Target, DUF4019 domain-containing protein from Bacteria: MKPKSIRWRAAPIIVFAALATVTATACPAPNSPRGVVDRFIAAHYMAIDLKAAEPLCTGLALDKLHEEMRLTEGQHIDETTRKPIVHYKLTAKRESPDHIEYLFRATIDVPDGGSFEKNWMITARKQADTWKISNFSEYD

Starting antibody Fv, with heavy (HC) and light (LC) chains each numbered sequentially: VH: QVQLVQSGAEVKKPGASVKVSCKAFGYTFTYDAIHWVRQAPGQGLEWVGWIGPYGPGTNYAQKFQGRVTMTRDTSISTAYMELSRLRSDDTAVYYCARAPVRRASSIIWGQGTMVTVSS VL: DIQMTQSPSSVSASVGDRVTIACRASESIGLYLNWYQQRPGKAPQLLIYAAFKLKSGVPSRFSGSGSGTDFTLTINSLQPEDFATYYCQQSDYPPWTFGGGTKLEIK

Co-folded model of the target and the binder:
């Protein structure tokens, strides 16, 4: 009785399994101070979703946000609402052990016309082990 | 034009309480955080505390904890500061100030209320 | 609490003079600094916000500078109406805290 061995000749066509390339670049961790700032900008200035901004805020920023919610009571903001197109860049940052002050230059394009610029002052502050927005303000 | 009008001057004896009111007037009324600041005769400005527009957003300077209560009645656009167990060193002008949303340039001060504490 | 140290406590000057008032915060407050003018018997009036921005209606002889911890108010070419007390104040984090004041007196 002969032992029979099976020999395989593999076709040389190698289907490359796409390894997900993880880019190690630039996106701040969502709970980092810059990550919280970017999430606040996205919710507050871009999406105009004050409810989504609320858990990101503390102290004076939270009071300011609640006032905005009261002033806009009865308005319906959703995905069909025309929203500004916003581009922003960091222009200054000052770090302290428990808070970080950010200054941004923002360009804001309104759907029915004009484009204008603002400077945004945004402070992230550490409370317990959590970063939150403690203050925000703007000037021309 | 938004304006803050405070209640009139008061003379109190030590151990009494005082309640100062701050009423907002104007075409465009907003519910902002209300700060209270005092100034003793010939002295600088001292923050007493604030009351936020929502929730439990009151915050008092440590030296006033247990003696000050800040409230508001939004139906009449009025904020209140009550200071109890008055002492002679509580003699001061008491100011209210509103801090509008977003814009630092829009701080509005009341005219002040003189509180005199003397025997 | 953020302490604000203001100097000098008083200054004597003549109409037409240039005056500089300094303010220092015990920790960084970014641009969250206000300057107030207070006349005797009156409430404080906002002059400058965001450290350097003049409030509408404030004359251009007033200017502010600085960021972080060190700030300056400058009054160029003093006018008779400028003789008052000046306060700095931080608006970054409660409690609001004020400098001790600078009394500007006519020489």
């Amino acid at each position: 009785m002969k032992p029979k061995s099976i020999r395989w000749r593999a076709a040389p066509i190698i289907v490359f399994a796409a390894l997900a390339t993880v880019t190690a670049t630039a996106c701040p961790a969502p709970n980092s101070p810059r990550g919280v700032v970017d999430r606040f900008i996205a919710a507050h200035y871009m999406a105009i979703d004050l409810k989504a901004a609320e858990p990101l805020c503390t102290g004076l920023a939270l009071d300011k946000l609640h006032e905005e919610m009261r002033l806009t009571e009865g308005q319906h903001i959703d995905e069909t609402t025309r929203k500004p197109i916003v581009h922003y860049k960091l222009t200054a940052k000052r770090e302290s052990p428990d808070h970080i002050e950010y200054l941004f230059r923002a360009t804001i394009d309104v759907p029915d016309g004009g484009s204008f610029e603002k400077n945004w002052m945004i402070t992230a502050r550490k409370q317990a082990d959590t970063w939150k927005i403690s203050n925000f303000s703007e000037y021309d | 034009q938004v304006q803050l009008v405070q209640s009139g001057a008061e003379v109190k004896k030590p151990g009494a309480s005082v309640k100062v009111s701050c009423k907002a007037f104007g075409y465009t009324f907003t519910y902002d955080a209300i700060h209270w600041v005092r100034q003793a005769p010939g002295q600088g400005l001292e923050w007493v505390g604030w009351i936020g527009p929502y929730g439990p957003g009151t915050n008092y300077a440590q030296k006033f904890q247990g003696r000050v209560t800040m409230t508001r009645d939004t139906s009449i656009s009025t904020a209140y500061m009550e200071l109890s167990r008055l002492r002679s060193d509580d003699t001061a002008v008491y100011y209210c100030a509103r801090a509008p949303v977003r814009r630092a340039s829009s701080i509005i001060w009341g005219q002040g209320t003189m509180v005199t504490v003397s025997s | 609490d953020i302490q604000m140290t203001q100097s000098p406590s008083s200054v004597s000057a003549s109409v037409g003079d240039r005056v500089t008032i300094a303010c220092r915060a015990s920790e960084s407050i970014g641009l969250y600094l206000n300057w107030y003018q207070q006349r005797p018997g009156k409430a404080p009036q906002l002059l400058i916000y965001a450290a350097f921005k003049l409030k509408s209606g404030v004359p251009s002889r007033f200017s502010g500078s600085g960021s972080g911890t060190d700030f300056t108010l400058t009054i160029n070419s003093l006018q008779p109406e400028d003789f008052a007390t000046y306060y700095c104040q931080q608006s970054d984090y409660p409690p609001w805290t004020f400098g001790g004041g600078t009394k500007l007196e006519i020489k």

All structures and effects on binding were computed rather than measured.

## Design 1

HC Y54→N, HC R103→S and LC D92→Q together made a poorer predicted binder than the starting sequence, which remained the parent. HC Y54 had rested against target H66 and R70, hydrogen bonding to the latter, while LC D92 had formed a salt bridge with target R125. HC R103 had only grazed the target. Losing the ring or the charge pair may have hurt, but the variant could not be placed reliably.

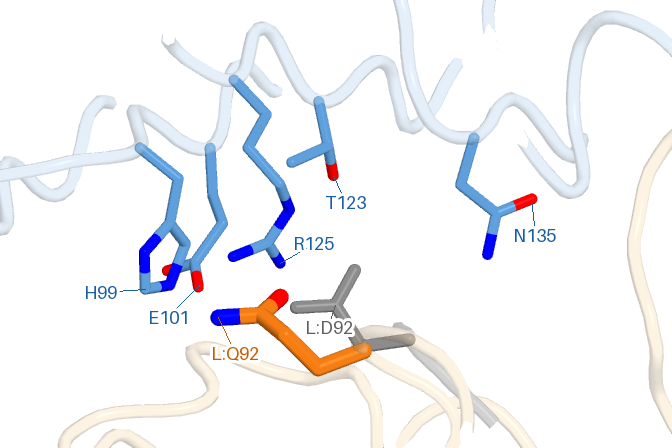
LC D92→Q overlaid on the parent pose near target R125 and N135, with the old side chain gray, the new one orange and target residues blue. In every panel, a dashed line is a polar contact in that particular model; the discussion ignores those that don't recur across predictions.

## Design 2

With HC V101→L and LC Y32→F, predicted affinity was higher. HC L101 traded target E68 for D63, still touched K64, and added a backbone hydrogen bond to E67. LC F32 gave up the hydroxyl's bond to the target M121 backbone but extended its packing from M121 and N135 to F136 and S137, suggesting that a plain ring suited these strands. Both mutations were carried forward.

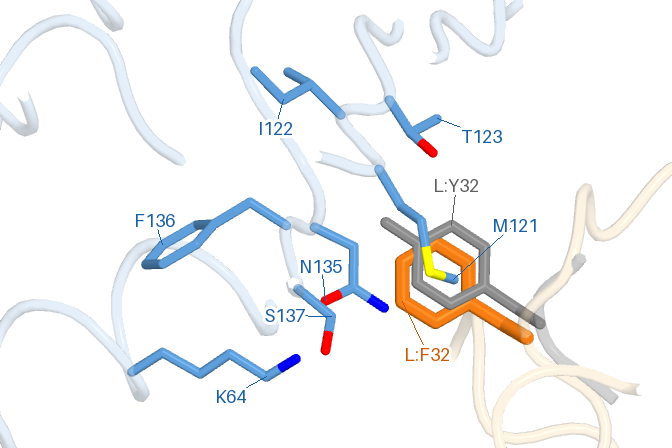
LC Y32→F among target M121, N135, F136 and S137.

## Design 3

HC A104→V came out ahead in the prediction and joined the parent sequence. Neither residue held a stable contact with the target, so contacts did not explain the gain. The branched valine may have restricted the shape of CDR-H3.

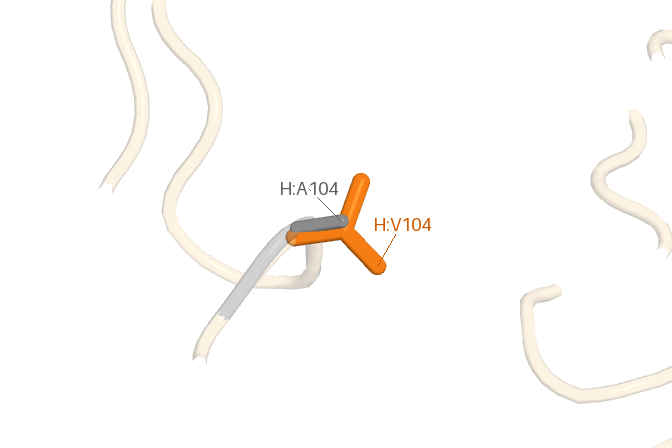
HC A104→V, with no target residue near enough to draw.

## Design 4

The combination of HC P100→D, HC S105→D and LC S91→N was predicted to bind better and became the parent sequence. HC P100 had brushed target E67, and neither new aspartate engaged the target consistently. LC N91 kept the backbone hydrogen bond to target N135. Elsewhere, HC V104 gained packing against target M121 and LC F32 against target E101, while LC L31 lost its packing on target L103. The benefit may have been indirect and could not be assigned to one mutation.

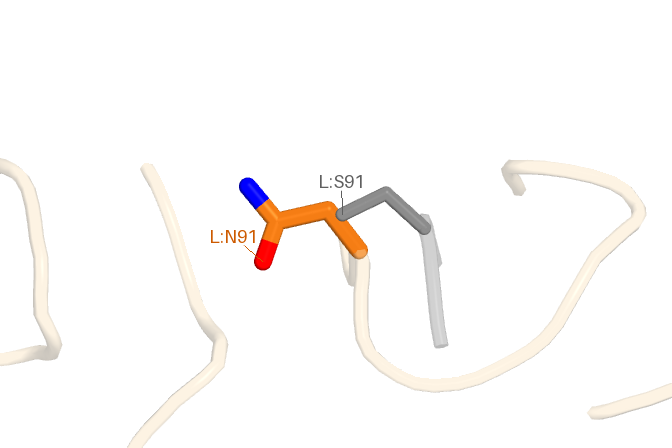
LC S91→N, with no target residue within drawing distance.

## Design 5

HC Y54→F, HC D100→R and LC D92→L gave a much poorer predicted binder and were dropped. In the parent sequence, HC Y54 lay against target R70 and L71, and LC D92 hydrogen bonded to target T123. Leucine cannot make that side-chain bond, and arginine reversed a charge in CDR-H3. With no dependable model of the complex, either explanation remained tentative.

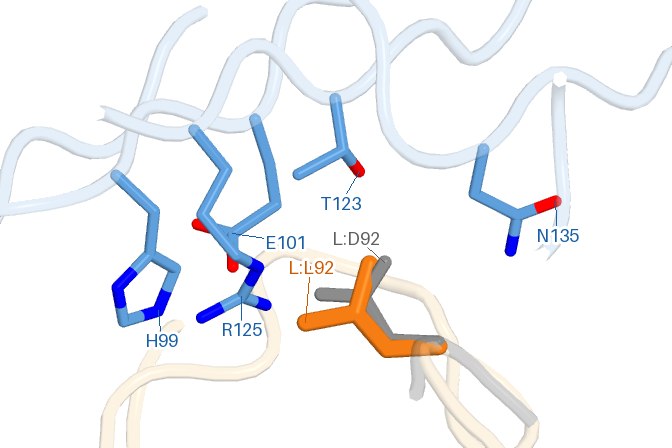
LC D92→L overlaid on the parent pose near target T123, R125 and N135.

## Design 6

LC N91→Y left predicted affinity about unchanged and was not kept. The hydrogen bond to target N135 persisted, as it had with serine and asparagine, because it came from the backbone. New contacts, including LC F52 with target Y139 and LC K53 with the target D140 backbone, may have offset those HC V104 lost with target M121, E138 and Y139.

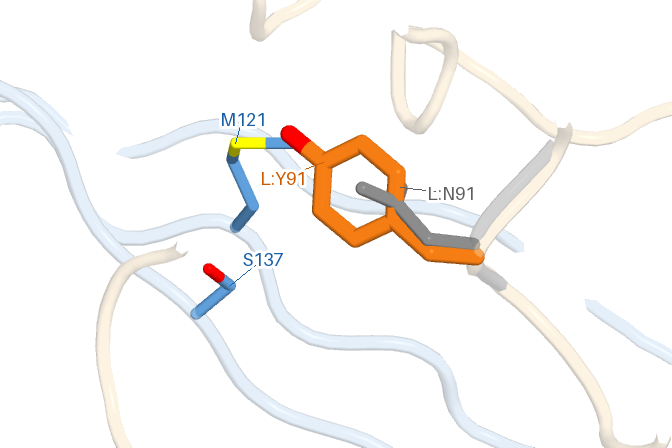
LC N91→Y beside target M121 and S137.

## Design 7

HC G52→A came out roughly level in the prediction, and the parent sequence stood. Both residues only skimmed target E67, so a methyl group appeared to fit without adding much. HC R103 gained a salt bridge to target E138, while HC R102 lost its packing there and its hydrogen bond to target H44.

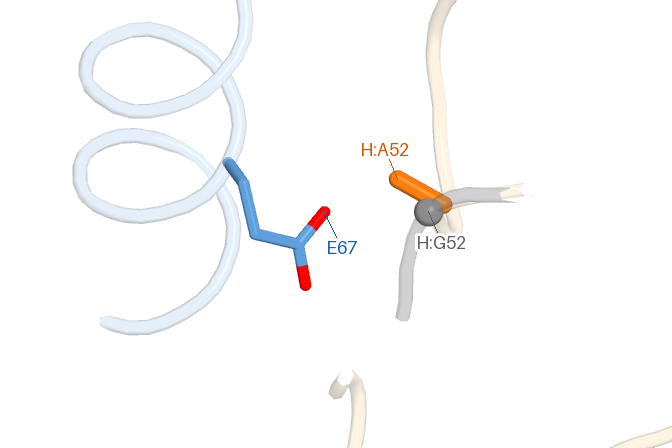
HC G52→A next to target E67.

## Design 8

LC E27→Y with LC S28→L was predicted to bind far worse and was discarded. LC Y27 stayed against target H99 and added a hydrogen bond to D98. LC L28, however, merely leaned on target H99, whereas serine had bonded to it through the backbone and also hydrogen bonded to target E101. Replacing a small polar residue beside that carboxylate was a plausible cost.

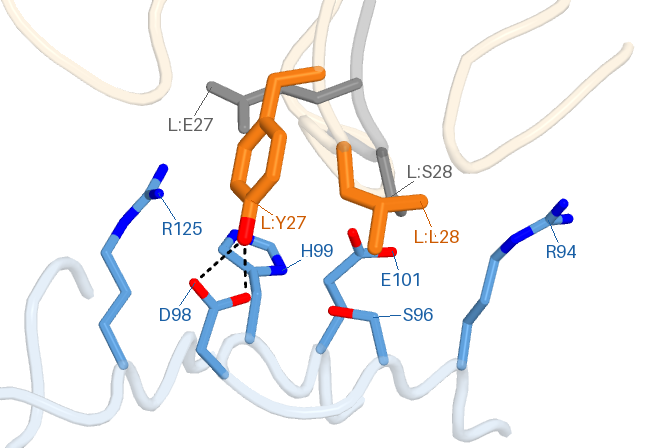
LC E27→Y and S28→L near target D98, H99 and E101.

## Design 9

HC R103→Y and LC Y49→I came out far behind in the prediction, and neither was retained. HC Y103 escaped arginine's like-charge pairing with target K118 and hydrogen bonded to K118 and E138, but forfeited the salt bridge to D140. LC I49 still touched target Y139, though without an aromatic ring. The lost charge, the lost ring or both may have outweighed the new bonds.

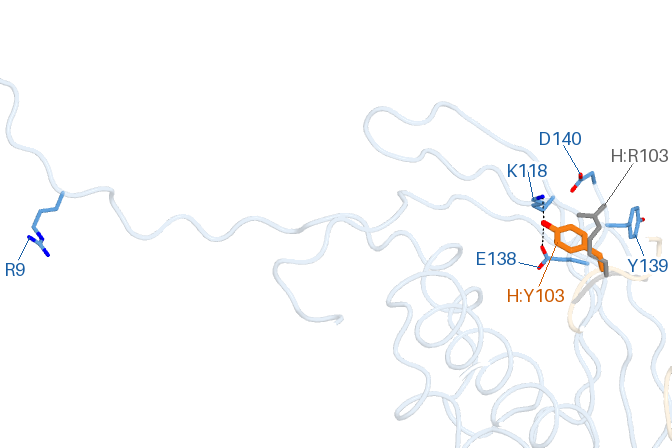
HC R103→Y among target K118, E138 and D140.

## Design 10

HC T28→L was predicted to bind about as well as the parent sequence and was not adopted. Neither side chain made lasting contact with the target, consistent with a peripheral position. A salt bridge appeared between HC R103 and target E138, again without evident benefit.

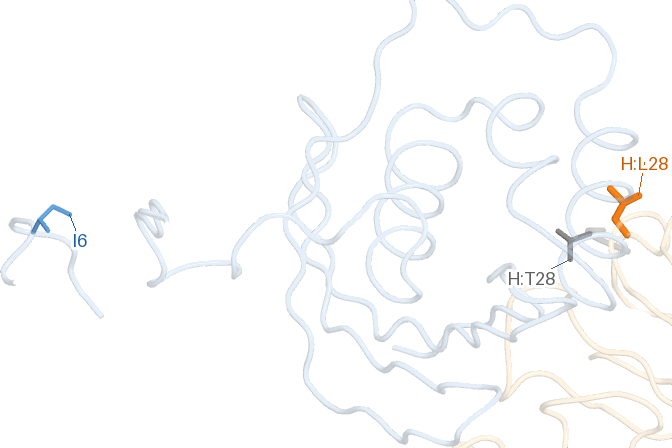
HC T28→L with target I6.

## Design 11

Predicted affinity was much lower with HC G52→D, HC G57→E and LC I29→E, so all were dropped. The original residues had scarcely touched the target. HC E57 formed a salt bridge with target R70, but HC D52 sat close to target E67 and LC E29 grazed target E101. The binder shifted, and HC Y31, W50 and P53 lost packing along the target helix, possibly through repulsion between acids.

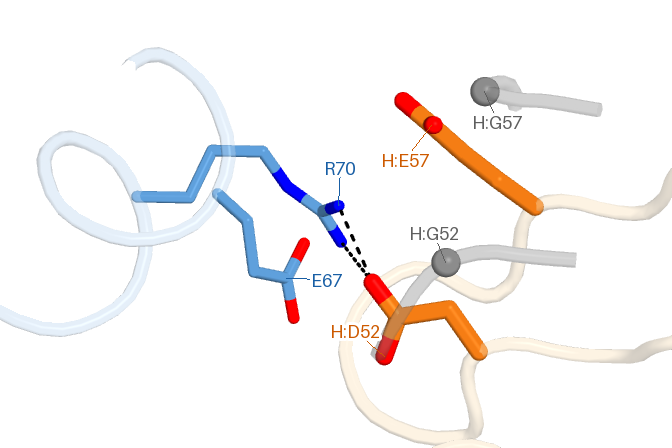
HC G52→D and G57→E beside target E67 and R70.

## Design 12

HC G52→N, HC D100→P and LC P94→F produced a far poorer predicted binder and were set aside. HC N52 gained a hydrogen bond to target E67, but neighbouring HC W50 and P53 lost their packing on target D63 and E67, perhaps through crowding. LC F94 met target L60 as proline had. HC position 100 still lacked a stable contact, although restoring proline could have altered the loop.

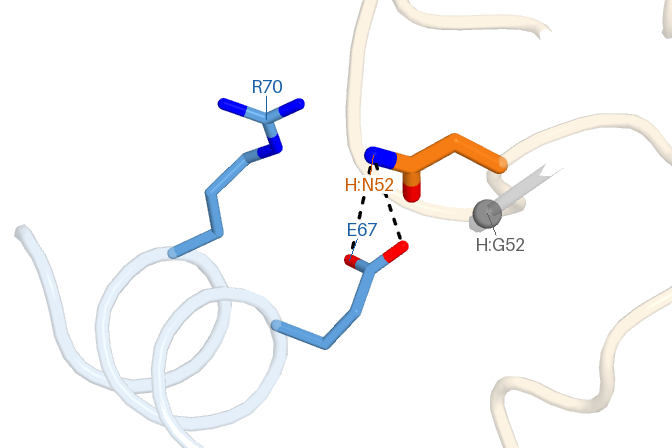
HC G52→N near target E67 and R70.

## Design 13

HC Y31→D plus HC R103→N fell far behind in the prediction, leaving the parent sequence in place. HC D31 still touched target L71, but a carboxylate is a poor substitute for a ring against leucine. HC N103 lost the salt bridge to target D140, and adjacent HC R102 lost hydrogen bonds to target H44 and E138. Either mutation could have been responsible.

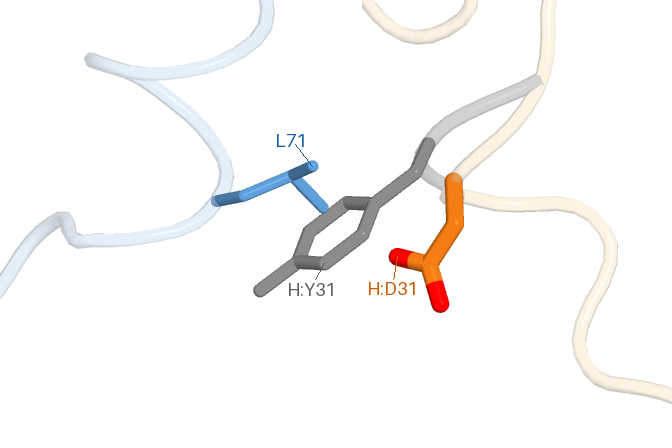
HC Y31→D beside target L71, with the parent overlaid on the new pose.

## Design 14

The design carrying HC Y27→W, HC D100→G and LC L31→D was predicted to bind much worse and was rejected. Neither HC position had a persistent contact before or after. LC L31 had lightly touched target L103 and M121, and aspartate now pressed a charge against nonpolar M121. The binder moved, and HC R102 lost hydrogen bonds to target H44 and E138. Glycine may also have loosened CDR-H3.

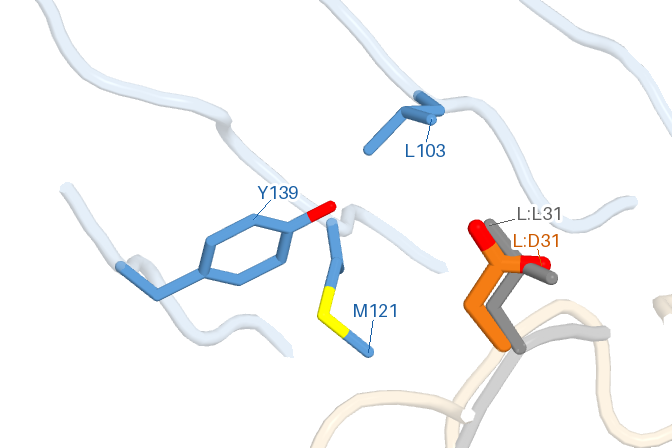
LC L31→D near target L103, M121 and Y139.

## Design 15

The reversion LC F32→Y lowered predicted affinity sharply and was not kept. Tyrosine preserved packing on target E101, M121 and N135 and added a hydrogen bond to S137. Elsewhere, some polar contacts formed, but HC W50 lost packing on target D63 and LC S28 lost its backbone bond to target H99. The contacts did not clearly explain so large a drop, though burying the hydroxyl may have cost more than its bond returned.

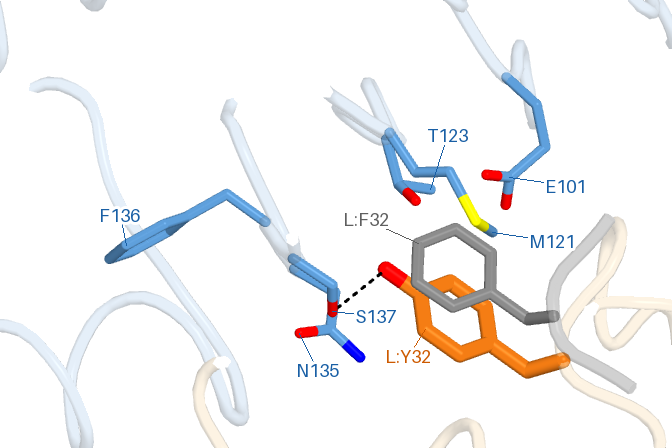
LC F32→Y among target E101, M121, N135 and S137.

## Final sequence and target preferences

Design 4 was the best overall and a far better predicted binder than the start. It carried HC P100→D, V101→L, A104→V and S105→D, with LC Y32→F and S91→N.

Final sequence: VH: QVQLVQSGAEVKKPGASVKVSCKAFGYTFTYDAIHWVRQAPGQGLEWVGWIGPYGPGTNYAQKFQGRVTMTRDTSISTAYMELSRLRSDDTAVYYCARADLRRVDSIIWGQGTMVTVSS VL: DIQMTQSPSSVSASVGDRVTIACRASESIGLFLNWYQQRPGKAPQLLIYAAFKLKSGVPSRFSGSGSGTDFTLTINSLQPEDFATYYCQQNDYPPWTFGGGTKLEIK

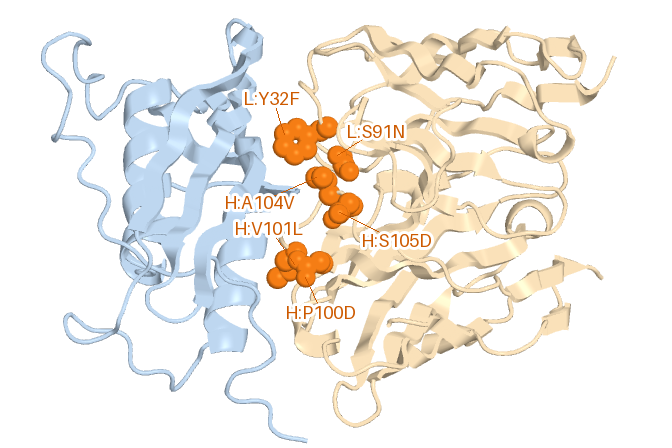
The final complex, with the target pale blue, the binder pale orange and side chains differing from the start as orange spheres.

Along the target helix from D63 to L71, the predictions favored aromatic and nonpolar packing from HC Y31, W50, P53, Y54 and L101, with glycine or alanine at HC 52. The best model paired HC R102 and R103 with target E68 and D140, suggesting a preference for positive charge at both positions.

On the target strands, the predictions favored hydrophobic side chains around M121 and Y139. LC F32 and HC V104 had support from single mutations, whereas LC Y49 and L31 were changed only in combination. Short polar residues appeared to suit LC 28 and 92, which bonded to target E101 and T123, while LC 91 bound through its backbone and tolerated a ring.

The predictions argued most directly against a hydroxyl on LC F32. Combined mutations also suggested avoiding acids at HC 31, HC 52 and LC 31, a bulky hydrophobe at LC 28, and replacement of HC R103 or of HC D100, even though the latter made no stable contact.